# Side-chain substitutions in a nanobody directed at HndA

The site studied on NADP-reducing hydrogenase subunit HndA, from Anaerohalosphaera lusitana, mixes greasy side chains with exposed backbone and charges of both signs. A binder must cover the nonpolar surface without stranding the polar groups beside it. Binding was never measured; all structures and outcomes here were computed by structure prediction.

Target sequence: MFRRKKKLEITICMGSSCFSRGSRDSLEVLQKYLEEEGLEEKVDLRGALCMGNCKKGPNMVVSDEEYENVTPGTVVDIVKHHLERK

Starting nanobody, the first lead: QVQLVESGGGSVQAGGSLRLSCAASGSTDSIESMGWFRQAPGKEREGVAALDKDYGKTYYADSVKGRFTVSLDNAKNTVYLQMNSLKPEDTALYYCAALDMHKGPSGGYRFEHYWGQGTQVTVSA

Folding the sequences together gives this model.
């Protein structure tokens, strides 16, 4: 059994500007989705203080793909898309 | 329960260098990211530089790229900001920040921001 390096890597920008633009709300929605669908073991969720693009935030990175203006209404669809790839 | 103490601020002429330090103490095991923000009079606080402790990724504001370097000493829980080629526009109160991320008793993640008291950097022409 591998060391679980195959988990989907998600980084959410938690910088001051991203936080005020709704990253907290998006994170709560994502967390609930992962919990309800039993997907917590398939995801490695991380936070970052500054991702260098806060003006276009809230930002999120999934498997090296950067997403801008992530909202509670889009965050689950973005992650679900990646979980269904390949 | 994380305390952040900044040091290294001061006055310098344009073109000079300063190195800021920020030591983290307390319950530091769940710190996910550390970095630097700054606030000039009459402006909003802005991110300057940050790094992710586990992956070593660094992030920089466009205005400081190539001039500032953020680094971390994991053994000391201390983040540094090396500031070179300083400009009067860099004058600000510089804050150390830490992002604490840990799993709560009920299984959800909890996020907390910690801030230092700030250290003044003044760059004169």
């Amino acid at each position: 059994m591998f060391r679980r390096k195959k988990k989907l890597e998600i980084t959410i920008c938690m910088g001051s500007s991203c936080f005020s633009r709704g990253s907290r709300d998006s994170l709560e929605v994502l967390q609930k989705y992962l919990e309800e669908e039993g997907l917590e073991e398939k995801v490695d969720l991380r936070g970052a203080l500054c991702m260098g693009n806060c003006k276009k935030g809230p930002n999120m990175v999934v498997s090296d793909e950067e997403y801008e203006n992530v909202t509670p209404g889009t965050v689950v669809d973005i992650v679900k898309h990646h979980l269904e790839r390949k | 329960q994380v305390q952040l103490v900044e040091s290294g601020g001061g006055s310098v002429q344009a073109g000079g260098s300063l190195r800021l330090s920020c030591a983290a103490s307390g319950s530091t095991d769940s710190i996910e990211s550390m970095g630097w923000f700054r606030q000039a009079p009459g402006k909003e606080r802005e991110g300057v530089a940050a790094l992710d402790k586990d992956y070593g990724k660094t992030y920089y504001a466009d205005s400081v790229k190539g001039r500032f370097t953020v680094s971390l000493d994991n053994a000391k829980n201390t983040v540094y900001l090396q500031m070179n080629s300083l400009k009067p526009e860099d004058t600000a109160l510089y804050y150390c920040a830490a992002l604490d991320m840990h799993k709560g008793p009920s299984g959800g993640y909890r996020f907390e921001h910690y801030w230092g008291q700030g250290t003044q950097v003044t760059v004169s022409a």

Residues are numbered sequentially along each chain, without an antibody numbering scheme. All substitutions were made in the binder.

Round 1. The binder with S33D (CDR1) and H113I (CDR3) was predicted to bind about as avidly as the starting design, which remained the lead. Asp33 kept serine's hydrogen bond to the backbone of target Leu49. Ile113 still touched target Met14 but, lacking a polar side chain, lost histidine's hydrogen bond there, along with the Phe19 contact.

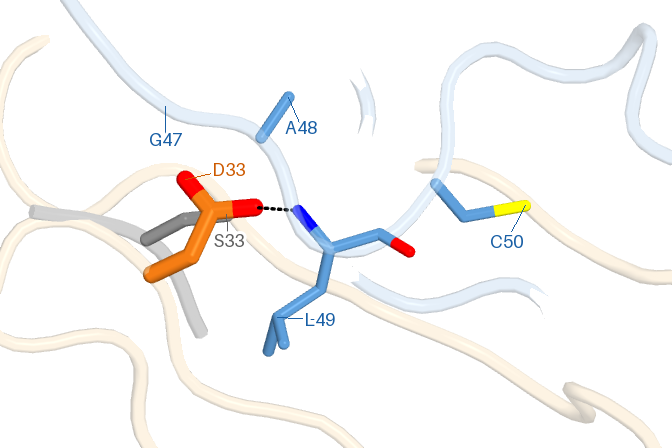
S33D beside target Gly47, Ala48, Leu49 and Cys50, with the old side chain gray, the new one orange and target residues blue. The close-ups each come from a single predicted structure, whose polar contacts are dashed; a bond that most other predictions lack is treated as absent in the text.

Round 2. M101W in CDR3 left the predicted hold on the target essentially as it was, and was not kept. Methionine had packed only against target Arg46, whereas tryptophan also reached Met14, Leu27, Leu45 and Gly47 and hydrogen-bonded to the Leu45 backbone. The contacts do not explain why this broader coverage brought no benefit.

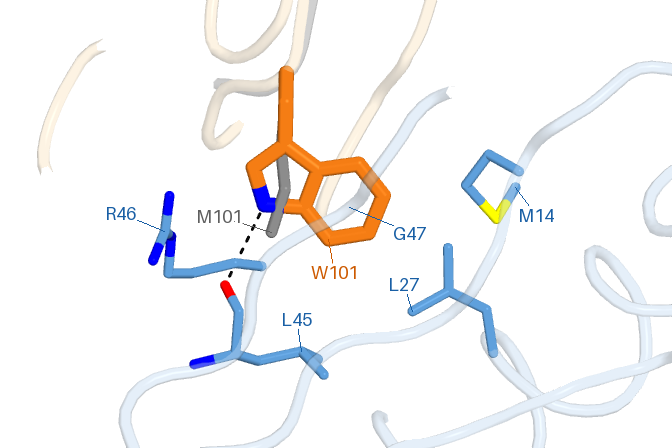
M101W with target Met14, Leu27, Leu45, Arg46 and Gly47.

Round 3. Y59R (CDR2) with G108W (CDR3) gave a predicted gain and became the current lead. Arg59 traded tyrosine's packing on target Cys50 and Met51 for a hydrogen bond to the Leu49 backbone. Where glycine had only grazed a target helix, Trp108 lay against Gln31, Lys32 and Glu35 and hydrogen-bonded to Glu35. Either substitution could have been responsible.

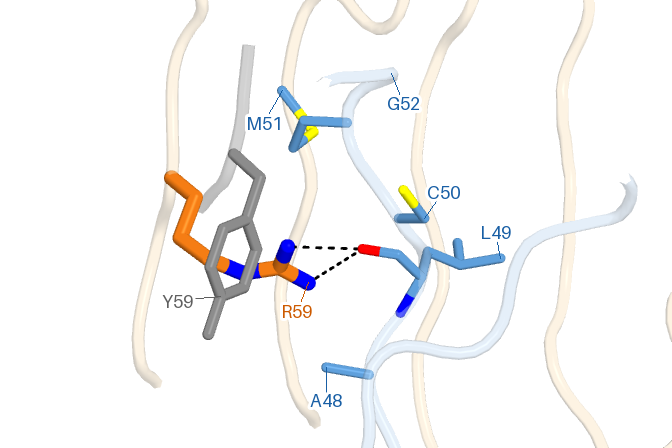
Y59R with target residues Ala48 to Gly52.

Round 4. The binder with Y55L (CDR2) and M101W was expected to bind more avidly than the current lead, and replaced it. Tyr55 had by then been resting on target Glu9; Leu55 packed on Arg46 instead. Trp101 extended methionine's contacts with target Leu45 and Arg46 to Met14, Leu27 and Gly47. Since M101W alone had been neutral earlier, the gain may have depended on Leu55 or the round 3 substitutions.

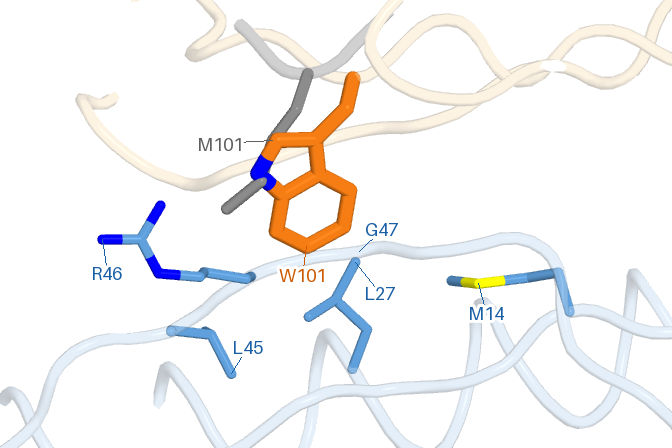
M101W against target Met14, Leu27, Leu45, Arg46 and Gly47.

Round 5. R110Q in CDR3 left the modelled hold about the same and was dropped. Arginine had only brushed target Leu27, and glutamine made no lasting contact. A salt bridge from binder Glu112 to target Arg24 disappeared without evident cost.

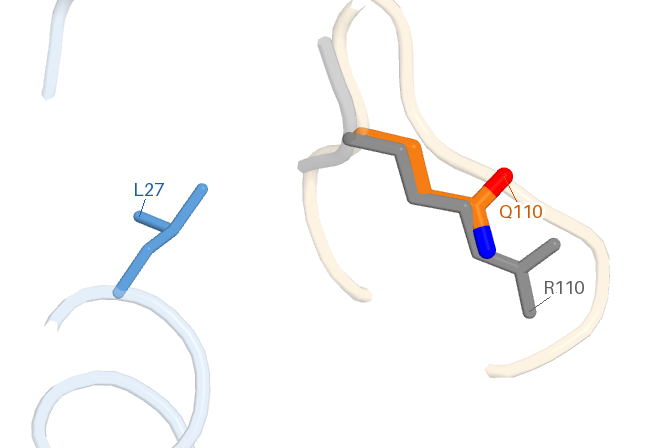
R110Q near target Leu27.

Round 6. For W101H, the verdict was a large predicted loss, and the lead stood. Histidine gave up tryptophan's packing across target Met14, Leu27 and Leu45 to Gly47, and merely grazed Leu45. Its smaller, more polar ring probably could not cover this largely nonpolar patch.

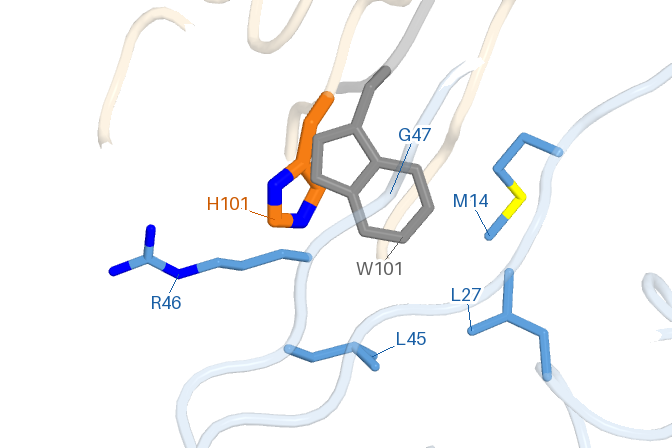
W101H with target Met14, Leu27, Leu45, Arg46 and Gly47.

Round 7. The binder with W101L was predicted to bind far less avidly than the current lead and was discarded. Of tryptophan's target partners, leucine retained only Arg46. Hydrophobicity without the reach of a broad ring was apparently insufficient.

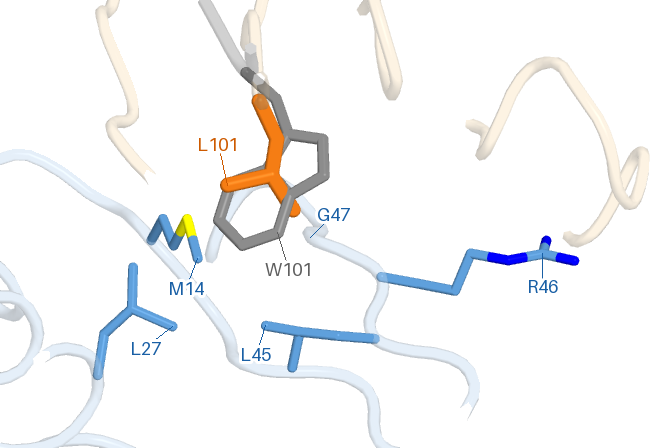
W101L with target Met14, Leu27, Leu45, Arg46 and Gly47.

Round 8. S33D with W101F loosened the predicted hold, and neither was kept. Asp33 preserved the hydrogen bond to target Leu49, and Phe101 touched the same residues as tryptophan. The contacts thus offered no clear explanation, although the smaller ring or the added charge could have contributed.

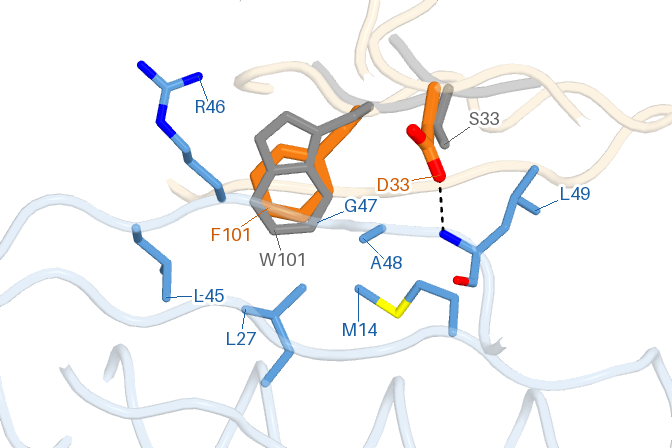
W101F and S33D with target Met14, Leu27 and Leu45 to Leu49.

Round 9. R59F with W101N produced a large predicted loss and was set aside. Phe59 packed on target Cys50 and Met51 but lost arginine's hydrogen bond to Leu49. Asn101 hydrogen-bonded to the target Leu45 backbone without replacing tryptophan's packing, and the binder shifted position. This was consistent with rounds 6 and 7, though R59F may have shared the blame.

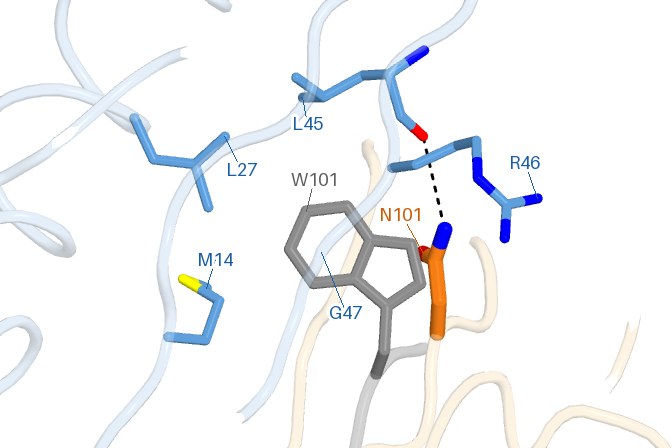
W101N with target Met14, Leu27, Leu45, Arg46 and Gly47.

Round 10. The binder with K57H in CDR2 was expected to bind about as avidly as the current lead, which was retained. Neither lysine nor histidine engaged the target consistently, so the exchange presumably had little to alter.

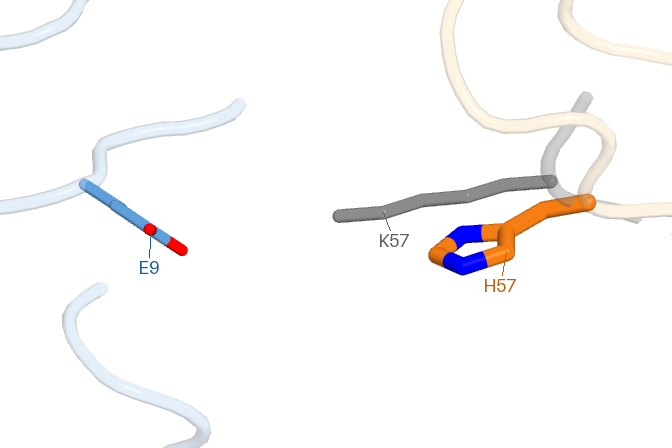
K57H near target Glu9.

Round 11. W101F with W108R left the computed hold looser, and the pair was not adopted. Phe101 again matched tryptophan's partners. Arg108 kept the packing on target Gln31 and Lys32 and formed a salt bridge with Glu35, while binder Leu55 lost touch with target Arg46. Phe101 was common to this loss and that of round 8, but was never tested alone.

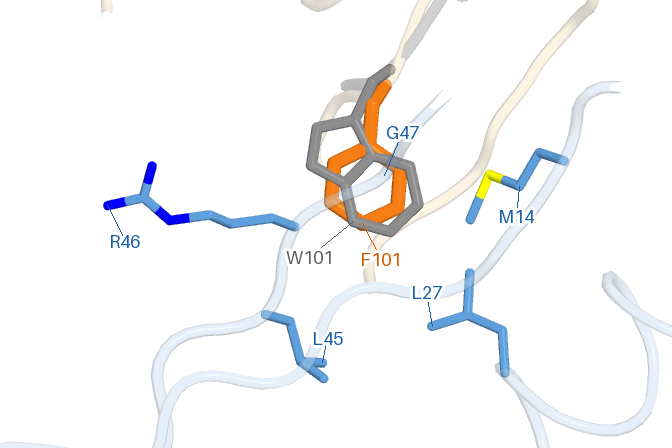
W101F with target Met14, Leu27, Leu45, Arg46 and Gly47.

Round 12. Y109F in CDR3 was predicted to be neutral and was not carried forward. The hydrogen bond to target Gln31 came from the binder's backbone, so it survived removal of the hydroxyl. Added packing on target Leu45 made no appreciable difference.

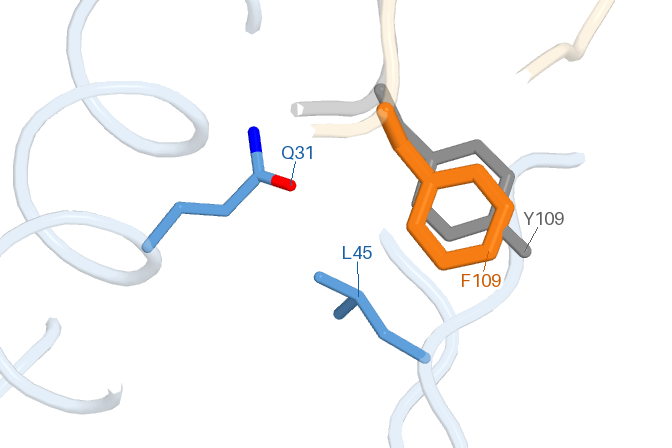
Y109F with target Gln31 and Leu45.

Round 13. The binder with A50G in CDR2 was predicted to bind as avidly as the current lead, which stayed in place. Deleting the methyl group removed packing on target Leu49, leaving glycine just within reach of Met51. Binder Ser33 lost its hydrogen bond to Leu49, perhaps offset by a new salt bridge from binder Glu32 to target Arg46.

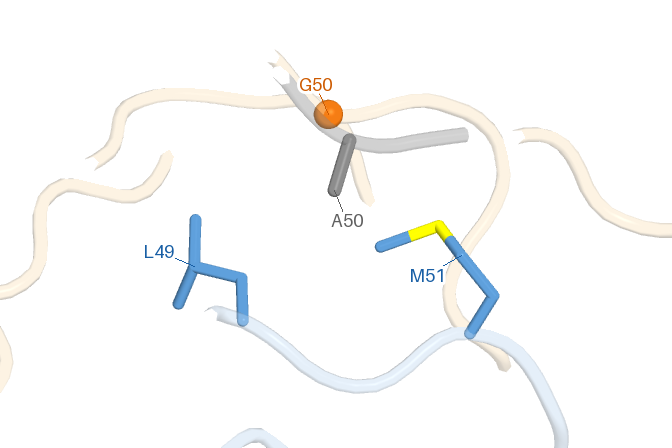
A50G with target Leu49 and Met51.

Round 14. K57R tightened the predicted hold and entered the lead. Lysine had made no stable contact, and arginine only skimmed target Thr11 and Val61. Elsewhere, binder Trp101 gained a hydrogen bond to the target Leu45 backbone, and binder Ala97 and His113 picked up target Leu49 and Ser16, respectively. The benefit may therefore have been partly indirect.

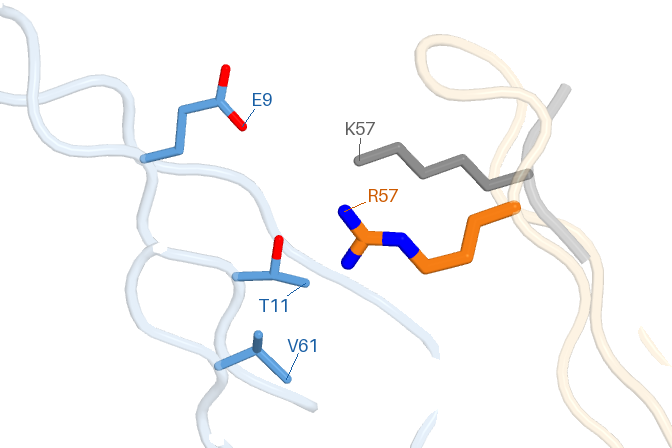
K57R with target Glu9, Thr11 and Val61.

Round 15. For E32R (CDR1) with F111Y (CDR3), the verdict was a predicted gain, and both joined the lead. Residue 32 hardly touched target Gly47 before or after its charge was reversed. Tyr111 kept phenylalanine's packing on target Met14 and Leu27 but lost Arg24. These contacts did not account for the improvement, and neither substitution could be credited alone.

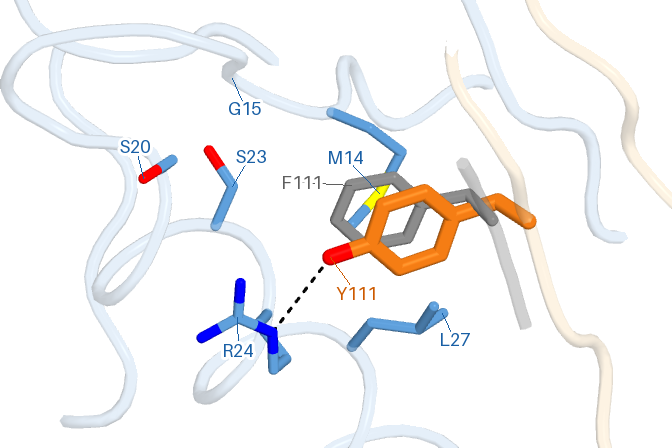
F111Y with target Met14, Gly15, Ser20, Ser23, Arg24 and Leu27.

Round 16. The binder with W101Y and Y111I was expected to bind far less avidly than the current lead and was rejected. It could not be placed on the target with confidence, so its contacts were unknown. Both original rings had covered target Met14 and Leu27, and shrinking them together may have undermined that shared patch.

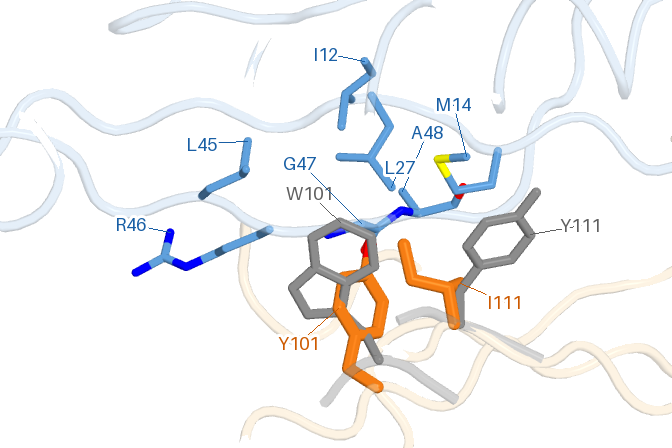
W101Y and Y111I laid onto the earlier design's pose, with target Ile12, Met14, Leu27 and Leu45 to Ala48.

Round 17. A50R with Y109Q left the predicted hold far looser, and the lead was unchanged. Where alanine had only skirted target Leu49 and Met51, Arg50 packed on both and on Ala48, and hydrogen-bonded to the Leu49 backbone. Binder Arg59 lost its own Leu49 and Met51 contacts, suggesting crowding. Gln109 touched target Gln31 but lost the backbone hydrogen bond and the Leu45 packing, so either substitution could have been costly.

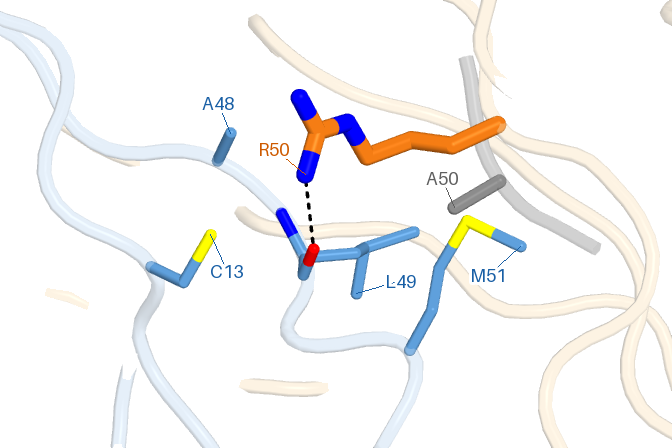
A50R with target Cys13, Ala48, Leu49 and Met51.

The best design came from round 15 and carried E32R, Y55L, K57R, Y59R, M101W, G108W and F111Y. It was predicted to bind far better than the starting nanobody, with a confidently modelled interface in which binder Arg57 formed a salt bridge with target Asp64.

Final sequence: QVQLVESGGGSVQAGGSLRLSCAASGSTDSIRSMGWFRQAPGKEREGVAALDKDLGRTRYADSVKGRFTVSLDNAKNTVYLQMNSLKPEDTALYYCAALDWHKGPSGWYRYEHYWGQGTQVTVSA

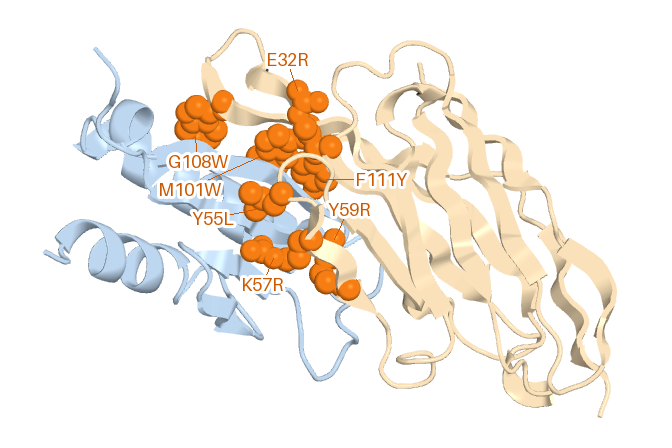
The final complex, with the target pale blue, the binder pale orange and side chains that differ from the start as orange spheres.

The predictions favored broad aromatic cover of target Met14, Leu27 and the Leu45 to Gly47 strand. Binder Trp101 supplied it, supported by Leu99 and Tyr111. Around this core, the preferred design placed Trp108 on the target's Gln31 to Glu35 helix face, Leu55 on target Arg46 and Arg57 near target Asp64. Polar side chains at binder Ser33, Arg59 and His113 met the exposed target backbone at Leu49 and Met14. Of these choices, only Trp101 and Arg57 were supported by single substitutions.

Binder position 109 accepted either tyrosine or phenylalanine, and position 110 tolerated loss of its charge. The predictions argued most clearly against smaller residues at 101 once the surrounding substitutions were in place. With less certainty, because the changes came in pairs, they also disfavored a bulky residue at 50 and removal of the rings at 109 or 111.